# Antibody Fv mutations at a cinnamoyl ester hydrolase interface

The target, a cinnamoyl ester hydrolase from Pseudomonadota (possibly one domain of it): MTQRGRLYGCPVEFALDALGGKWKTVIIARIKQGPLRYSELRRMIPSLSDKMLTQRLADLVEIGFVVLETSPDGKGRYALTERGQDLAAALQALYDWGSVHGRAEGVRFRSDIEAAA

The starting antibody Fv: VH: QVQLVQSGSEVKKPGASVKVSCKASGYTFEDTNISWVRQAPGQGLEWMGWIQPVSGYTKYGNNLQGRVTVTTDTSTATAYMEVRSLTSDDTAVYYCARPPNIGFYDSLGVWGQGTLVTVSS VL: DVVMTQSPLSLPVTLGQPASISCRSSQSLVSRYSKADLNWFQQRPGQSPRRLIYKTSNRASGVPDRFSGSGSGTTFTLKISRVEAEDVGIYYCMQDLKYPYTFGQGTKVEIK

The site is mostly helical, with a loop at target Gly34 to Leu36. At the start, CDR-H1 and CDR-H2 meet this loop, neighboring Gln33, and the target's Arg30 and Arg43. In CDR-H3, heavy-chain Phe104 lies against target residues including Ile28, Ala29, Leu91 and Gln92, while CDR-L1 reaches target Asp86.

All structures and outcomes here are computed predictions, and none is measured. Residues are numbered sequentially along each chain. Each trial makes one mutation in the current lead, initially the starting Fv, and is compared with it.

## CDR-L1 and the region around target Gln33

Trial 1 makes light-chain p.Ser31Thr in CDR-L1, where the serine has no consistent contact with the target. Predicted affinity is about the same, and the starting Fv remains the current lead. Threonine makes no lasting contact either, so its extra methyl group probably has little to act on.

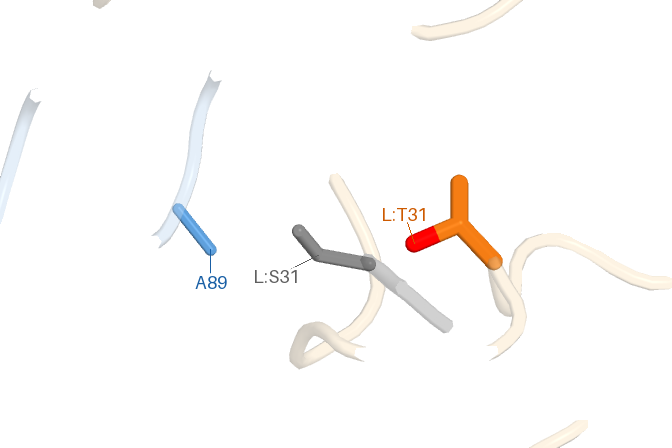
Light-chain p.Ser31Thr near target Ala89, with the old side chain in gray, the new one in orange and the target in blue. Only one of the repeated predictions is pictured each time, with dashes for its possible hydrogen bonds; only those that persist from model to model count as bonds in the text.

In trial 2, heavy-chain p.Thr32Leu replaces a CDR-H1 threonine that only grazes target Gln33. The predicted effect is positive, and this variant becomes the current lead. Leucine also just brushes Gln33, and heavy-chain Asn101 loses contact with target Tyr95, so the contacts do not explain the gain. A larger hydrophobic side chain may support the loop better.

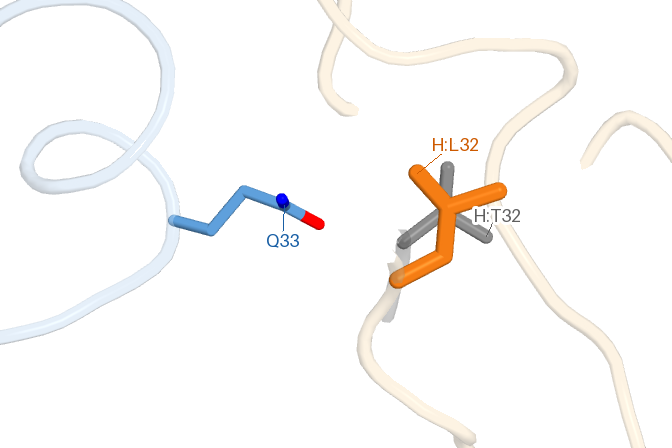
Heavy-chain p.Thr32Leu beside target Gln33.

Trial 3 tests heavy-chain p.Gln52Leu in CDR-H2. The glutamine rests against target Gly34 and Leu36 and hydrogen-bonds to the Gly34 backbone. The mutation is predicted to be harmless but no improvement, and is not kept. Leucine gives up the hydrogen bond, retains both packing contacts and adds one with target Gln33, which may be a roughly even exchange.

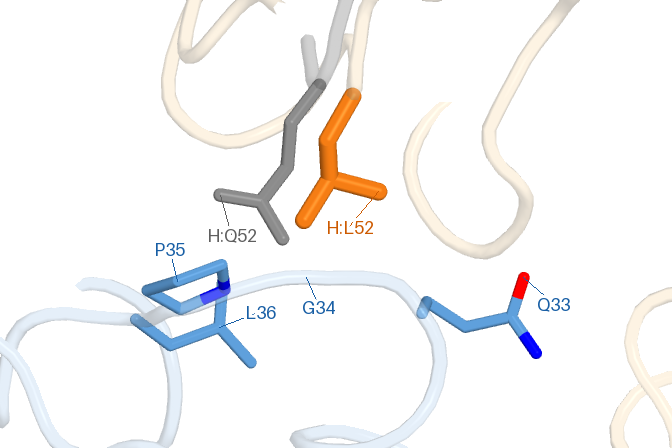
Heavy-chain p.Gln52Leu with target Gln33, Gly34, Pro35 and Leu36.

Heavy-chain p.Leu32Ala, in trial 4, shortens the leucine at the edge of target Gln33. The result is a predicted loss, so leucine stays. Alanine is just as marginal a contact, but heavy-chain Ile102 comes away from target Arg30, and light-chain Ser34 from target Ala89. This fits the idea that bulk at position 32 helps position other residues.

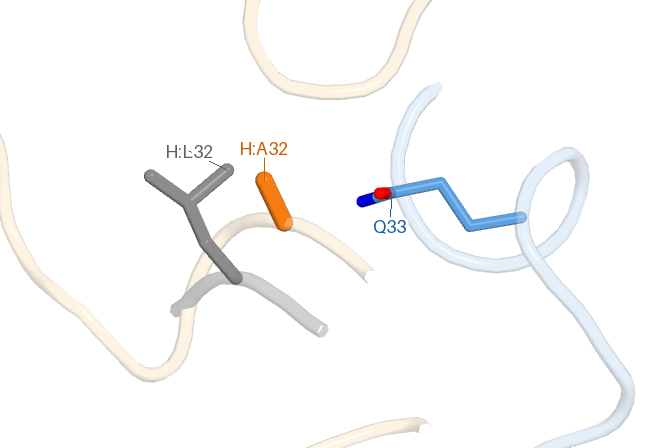
Heavy-chain p.Leu32Ala beside target Gln33.

Trial 5 introduces light-chain p.Tyr33Lys, replacing a CDR-L1 ring that lies against target Asp86. Predicted affinity is essentially unchanged, and the current lead stands. Lysine could in principle pair with the aspartate, but it finds no stable partner. Heavy-chain Asn101 and Phe104 pick up target Tyr95 and Ala88, respectively, which may offset the lost contact.

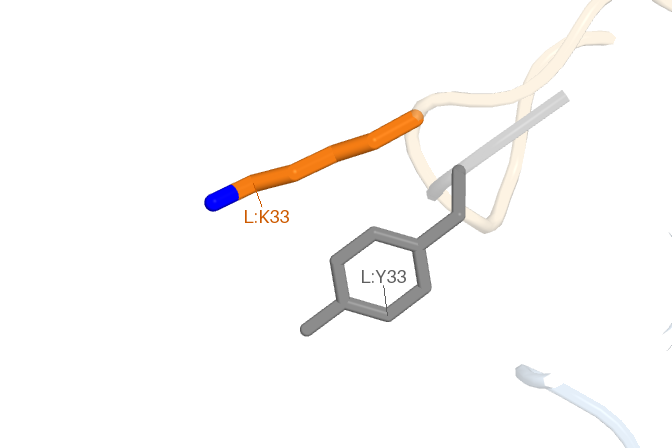
Light-chain p.Tyr33Lys, with the old binder laid onto the new pose and no target residue close enough to draw.

In trial 6, heavy-chain p.Leu32Ile exchanges the leucine skimming target Gln33 for its isomer. The predicted effect is neutral, and leucine is retained. Isoleucine touches Gln33 just as lightly. With threonine and alanine both predicted to be weaker than leucine, hydrophobic size seems to matter more here than branching.

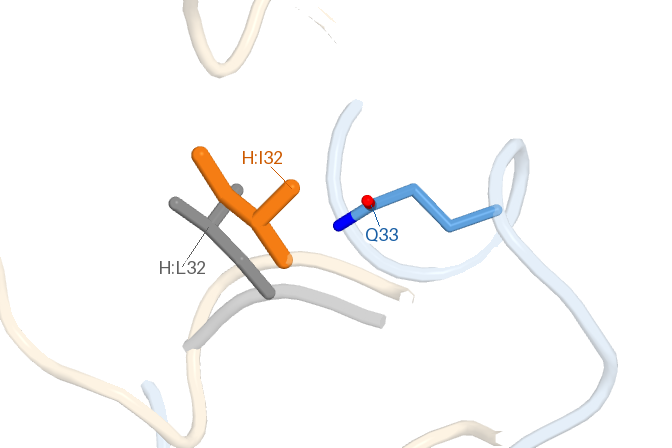
Heavy-chain p.Leu32Ile beside target Gln33.

## CDR-H1 and the adjoining CDR-H3 loop

Trial 7 makes heavy-chain p.Gly26Arg at a CDR-H1 glycine in slight contact with target Glu114. Predicted affinity is much lower, and the mutation is dropped. The variant cannot be placed reliably on the target, so there are no contacts to interpret. Despite the nearby negative charge, arginine may be too bulky, or the loop may need a backbone shape that glycine adopts more easily.

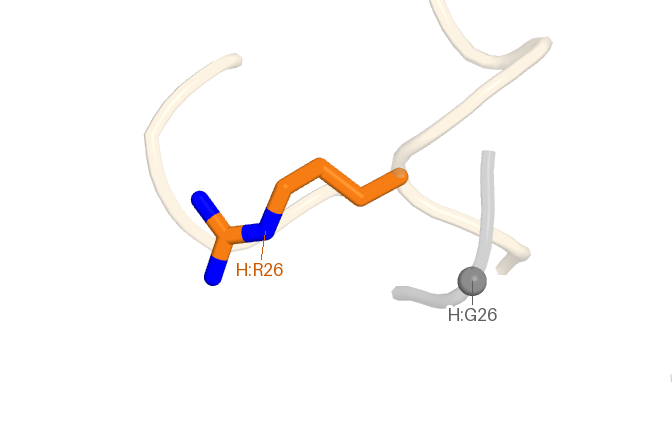
Heavy-chain p.Gly26Arg, with no target residue close enough to draw.

Trial 8 brings heavy-chain p.Asn33Arg to CDR-H1, where the asparagine hydrogen-bonds with target Gln33 through both its side chain and its backbone. This gives a predicted gain and becomes the current lead. Arginine preserves those links, packs against Gln33 and also bonds to the backbone of target Lys32. Its length and multiple hydrogen-bond donors probably suit the carbonyls exposed at this helix end. Nearby, heavy-chain Asp31 regains a salt bridge with target Arg30, while heavy-chain Glu30 loses its bridge to target Arg43.

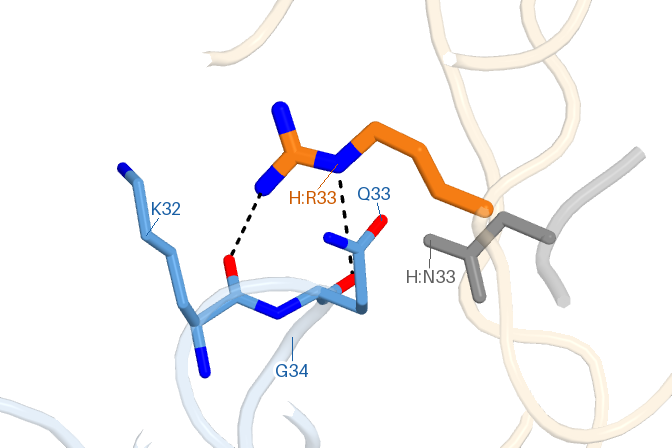
Heavy-chain p.Asn33Arg with target Lys32, Gln33 and Gly34.

In trial 9, heavy-chain p.Pro100Ala replaces a CDR-H3 proline that has no regular target contact. The mutation is predicted to be harmless, without displacing the current lead. Alanine also stays clear of the target. Heavy-chain Asp106 loses a salt bridge to target Lys32, and heavy-chain Ile102 loses contact with target Ala29, but the interface appears able to absorb both changes.

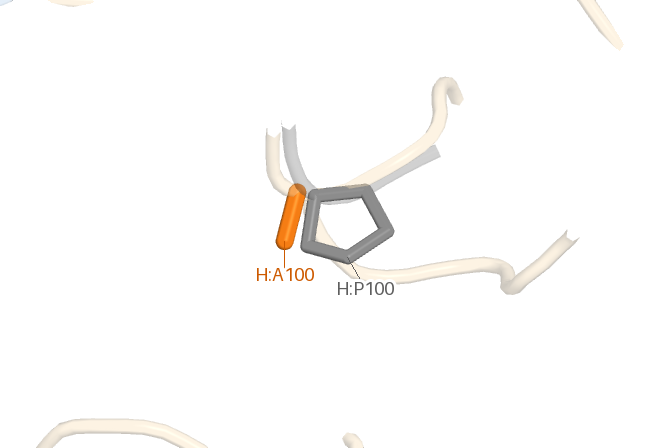
Heavy-chain p.Pro100Ala, with no target residue close enough to draw.

Heavy-chain p.Thr28Asn, in trial 10, alters a CDR-H1 threonine that lightly touches target Glu114. There is no clear predicted gain or loss, so threonine stays. Asparagine makes no persistent contact, suggesting that the light touch contributes little in this design.

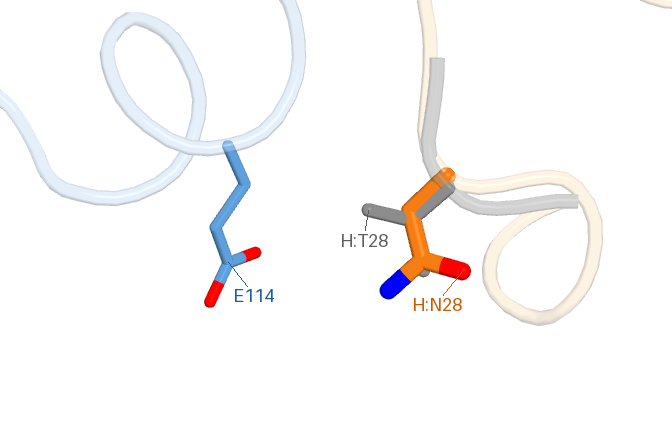
Heavy-chain p.Thr28Asn near target Glu114.

## CDR-H3 and CDR-H2

Trial 11 tests heavy-chain p.Ile102Tyr in CDR-H3, where the isoleucine sits against target Ala29 and Arg30. Predicted affinity is higher, and the variant takes over as the current lead. Tyrosine contacts a different patch, packing against target Arg110, Ser111 and Glu114 and hydrogen-bonding to Glu114. A long aromatic side chain with a polar tip plausibly suits this charged helix. Heavy-chain Asp31 also gains a salt bridge to target Arg110 and no longer sits close to the like charge of Glu114, which may contribute.

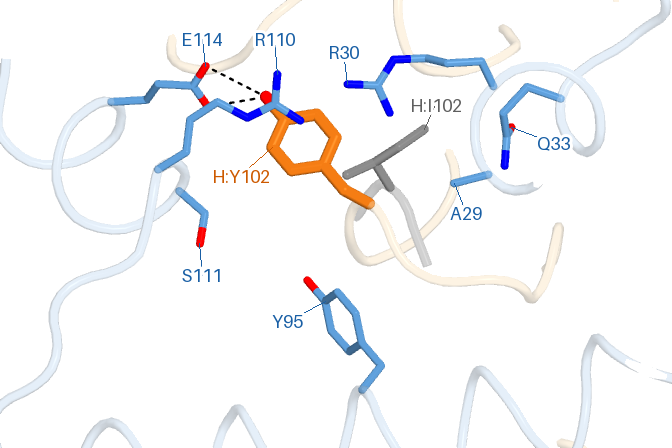
Heavy-chain p.Ile102Tyr with target residues including Ala29, Arg30, Arg110, Ser111 and Glu114.

In trial 12, heavy-chain p.Asn101His changes the neighboring asparagine, which rests on target Tyr95. The predicted effect is strongly negative, and asparagine is kept. Histidine still meets Tyr95, but heavy-chain Tyr102 loses target Ser111, heavy-chain Thr28 loses a hydrogen bond to target Glu114, and heavy-chain Asp31 no longer packs against target Arg30. The larger ring may push the surrounding loops out of place.

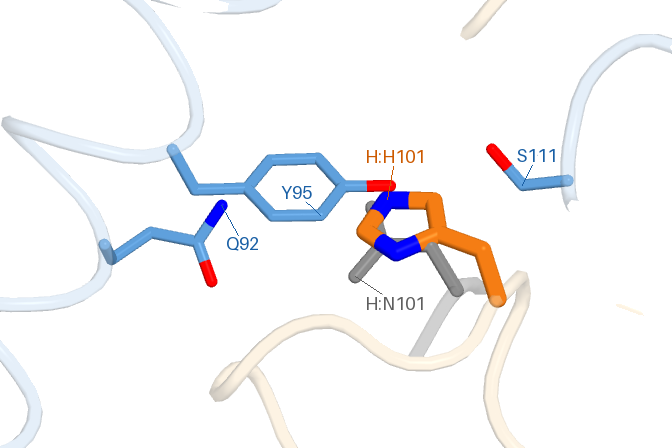
Heavy-chain p.Asn101His with target Gln92, Tyr95 and Ser111.

Trial 13 makes heavy-chain p.Pro99Val at a CDR-H3 proline with only a glancing contact to target Gln33. A large predicted loss follows, leaving the current lead in place. Valine grazes Gln33 too, but packing is lost in all three heavy-chain loops: Asp31 with target Arg30, Ser55 with target Leu36, and Asn101 with target Tyr95. The proline's rigid backbone may set the shape of CDR-H3 and thus how the whole Fv sits.

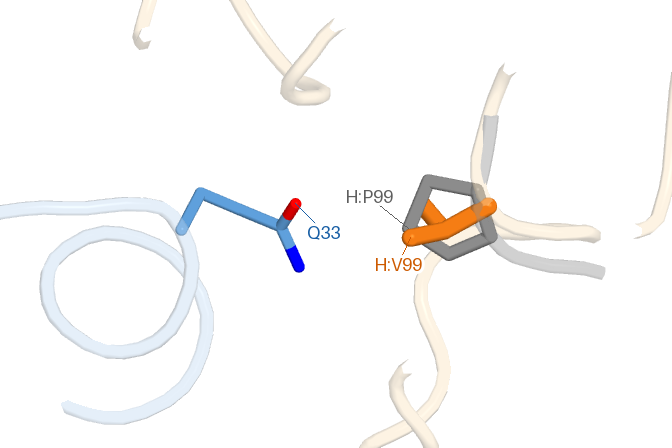
Heavy-chain p.Pro99Val beside target Gln33.

Trial 14 introduces heavy-chain p.Ser55Ile in CDR-H2. The serine packs against target Leu36 and Arg77, bonding to the target's Pro35 backbone through its hydroxyl and to Arg77 through its own backbone. The mutation is predicted to be very harmful and is not adopted. No dependable binding pose emerges. Isoleucine lacks the hydroxyl and probably crowds a spot that fits serine closely.

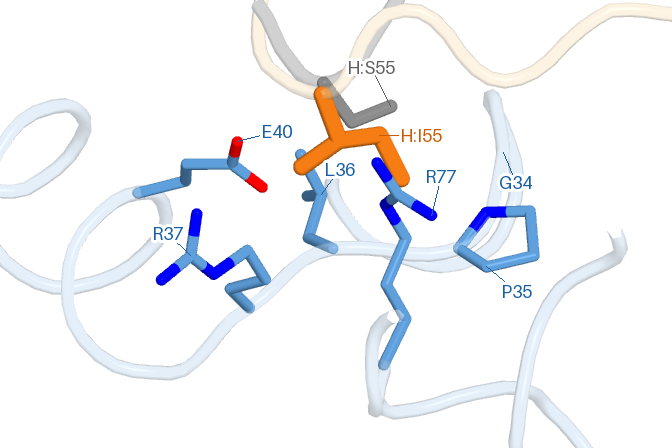
Heavy-chain p.Ser55Ile laid onto the earlier design's pose, with target residues including Pro35, Leu36 and Arg77.

Heavy-chain p.Asn101Arg, in trial 15, again replaces the asparagine lying against target Tyr95. Predicted affinity is far lower, so the current lead is unchanged. Arginine leaves Tyr95 and only brushes target Glu114, while heavy-chain Asp31 and Tyr102 both lose their hold on target Arg110. Since histidine also brings a large predicted loss, this position probably has little room for a bigger side chain.

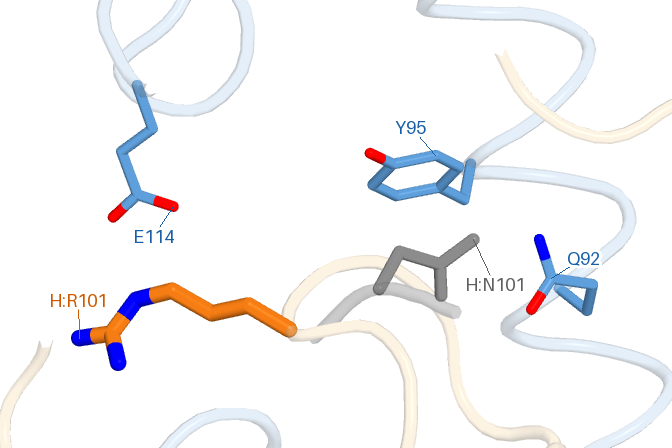
Heavy-chain p.Asn101Arg with target Gln92, Tyr95 and Glu114.

## The whole interface

The best design is the trial 11 variant, carrying heavy-chain p.Thr32Leu, p.Asn33Arg and p.Ile102Tyr. Its interface is modelled with confidence, and its predicted affinity is far higher than that of the starting Fv.

Its sequence: VH: QVQLVQSGSEVKKPGASVKVSCKASGYTFEDLRISWVRQAPGQGLEWMGWIQPVSGYTKYGNNLQGRVTVTTDTSTATAYMEVRSLTSDDTAVYYCARPPNYGFYDSLGVWGQGTLVTVSS VL: DVVMTQSPLSLPVTLGQPASISCRSSQSLVSRYSKADLNWFQQRPGQSPRRLIYKTSNRASGVPDRFSGSGSGTTFTLKISRVEAEDVGIYYCMQDLKYPYTFGQGTKVEIK

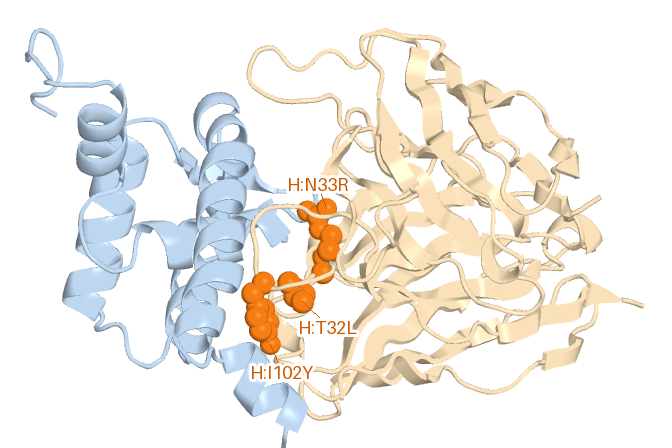
The final complex, with the target in pale blue, the binder in pale orange and the side chains that differ from the start as orange spheres.

Against this target, the predictions favor an interface carried by the heavy chain. They prefer a long hydrogen-bond donor, arginine, at position 33 for the backbone of target Lys32 and Gln33, with leucine or isoleucine beside it at 32. At 102 they prefer tyrosine, which reaches target Arg110, Ser111 and Glu114.

Heavy-chain Asp31 supplies a negative charge for target Arg30 and Arg110. Heavy-chain Phe104 and Tyr105 provide aromatic packing around target Gln92, with Phe104 extending to target Ile28, Ala29, Leu91 and Tyr95. These three residues are never mutated, so their roles are inferred from contacts alone.

The substitutions tried at light-chain 31 and 33 and heavy-chain 28, 52 and 100 make little predicted difference. Elsewhere in the heavy chain, the predictions favor keeping Gly26, Pro99 and the small polar Ser55 and Asn101. They argue against shrinking position 32, adding bulk at 26, 55 or 101, or assuming that a residue is free to change because it makes little contact with the target.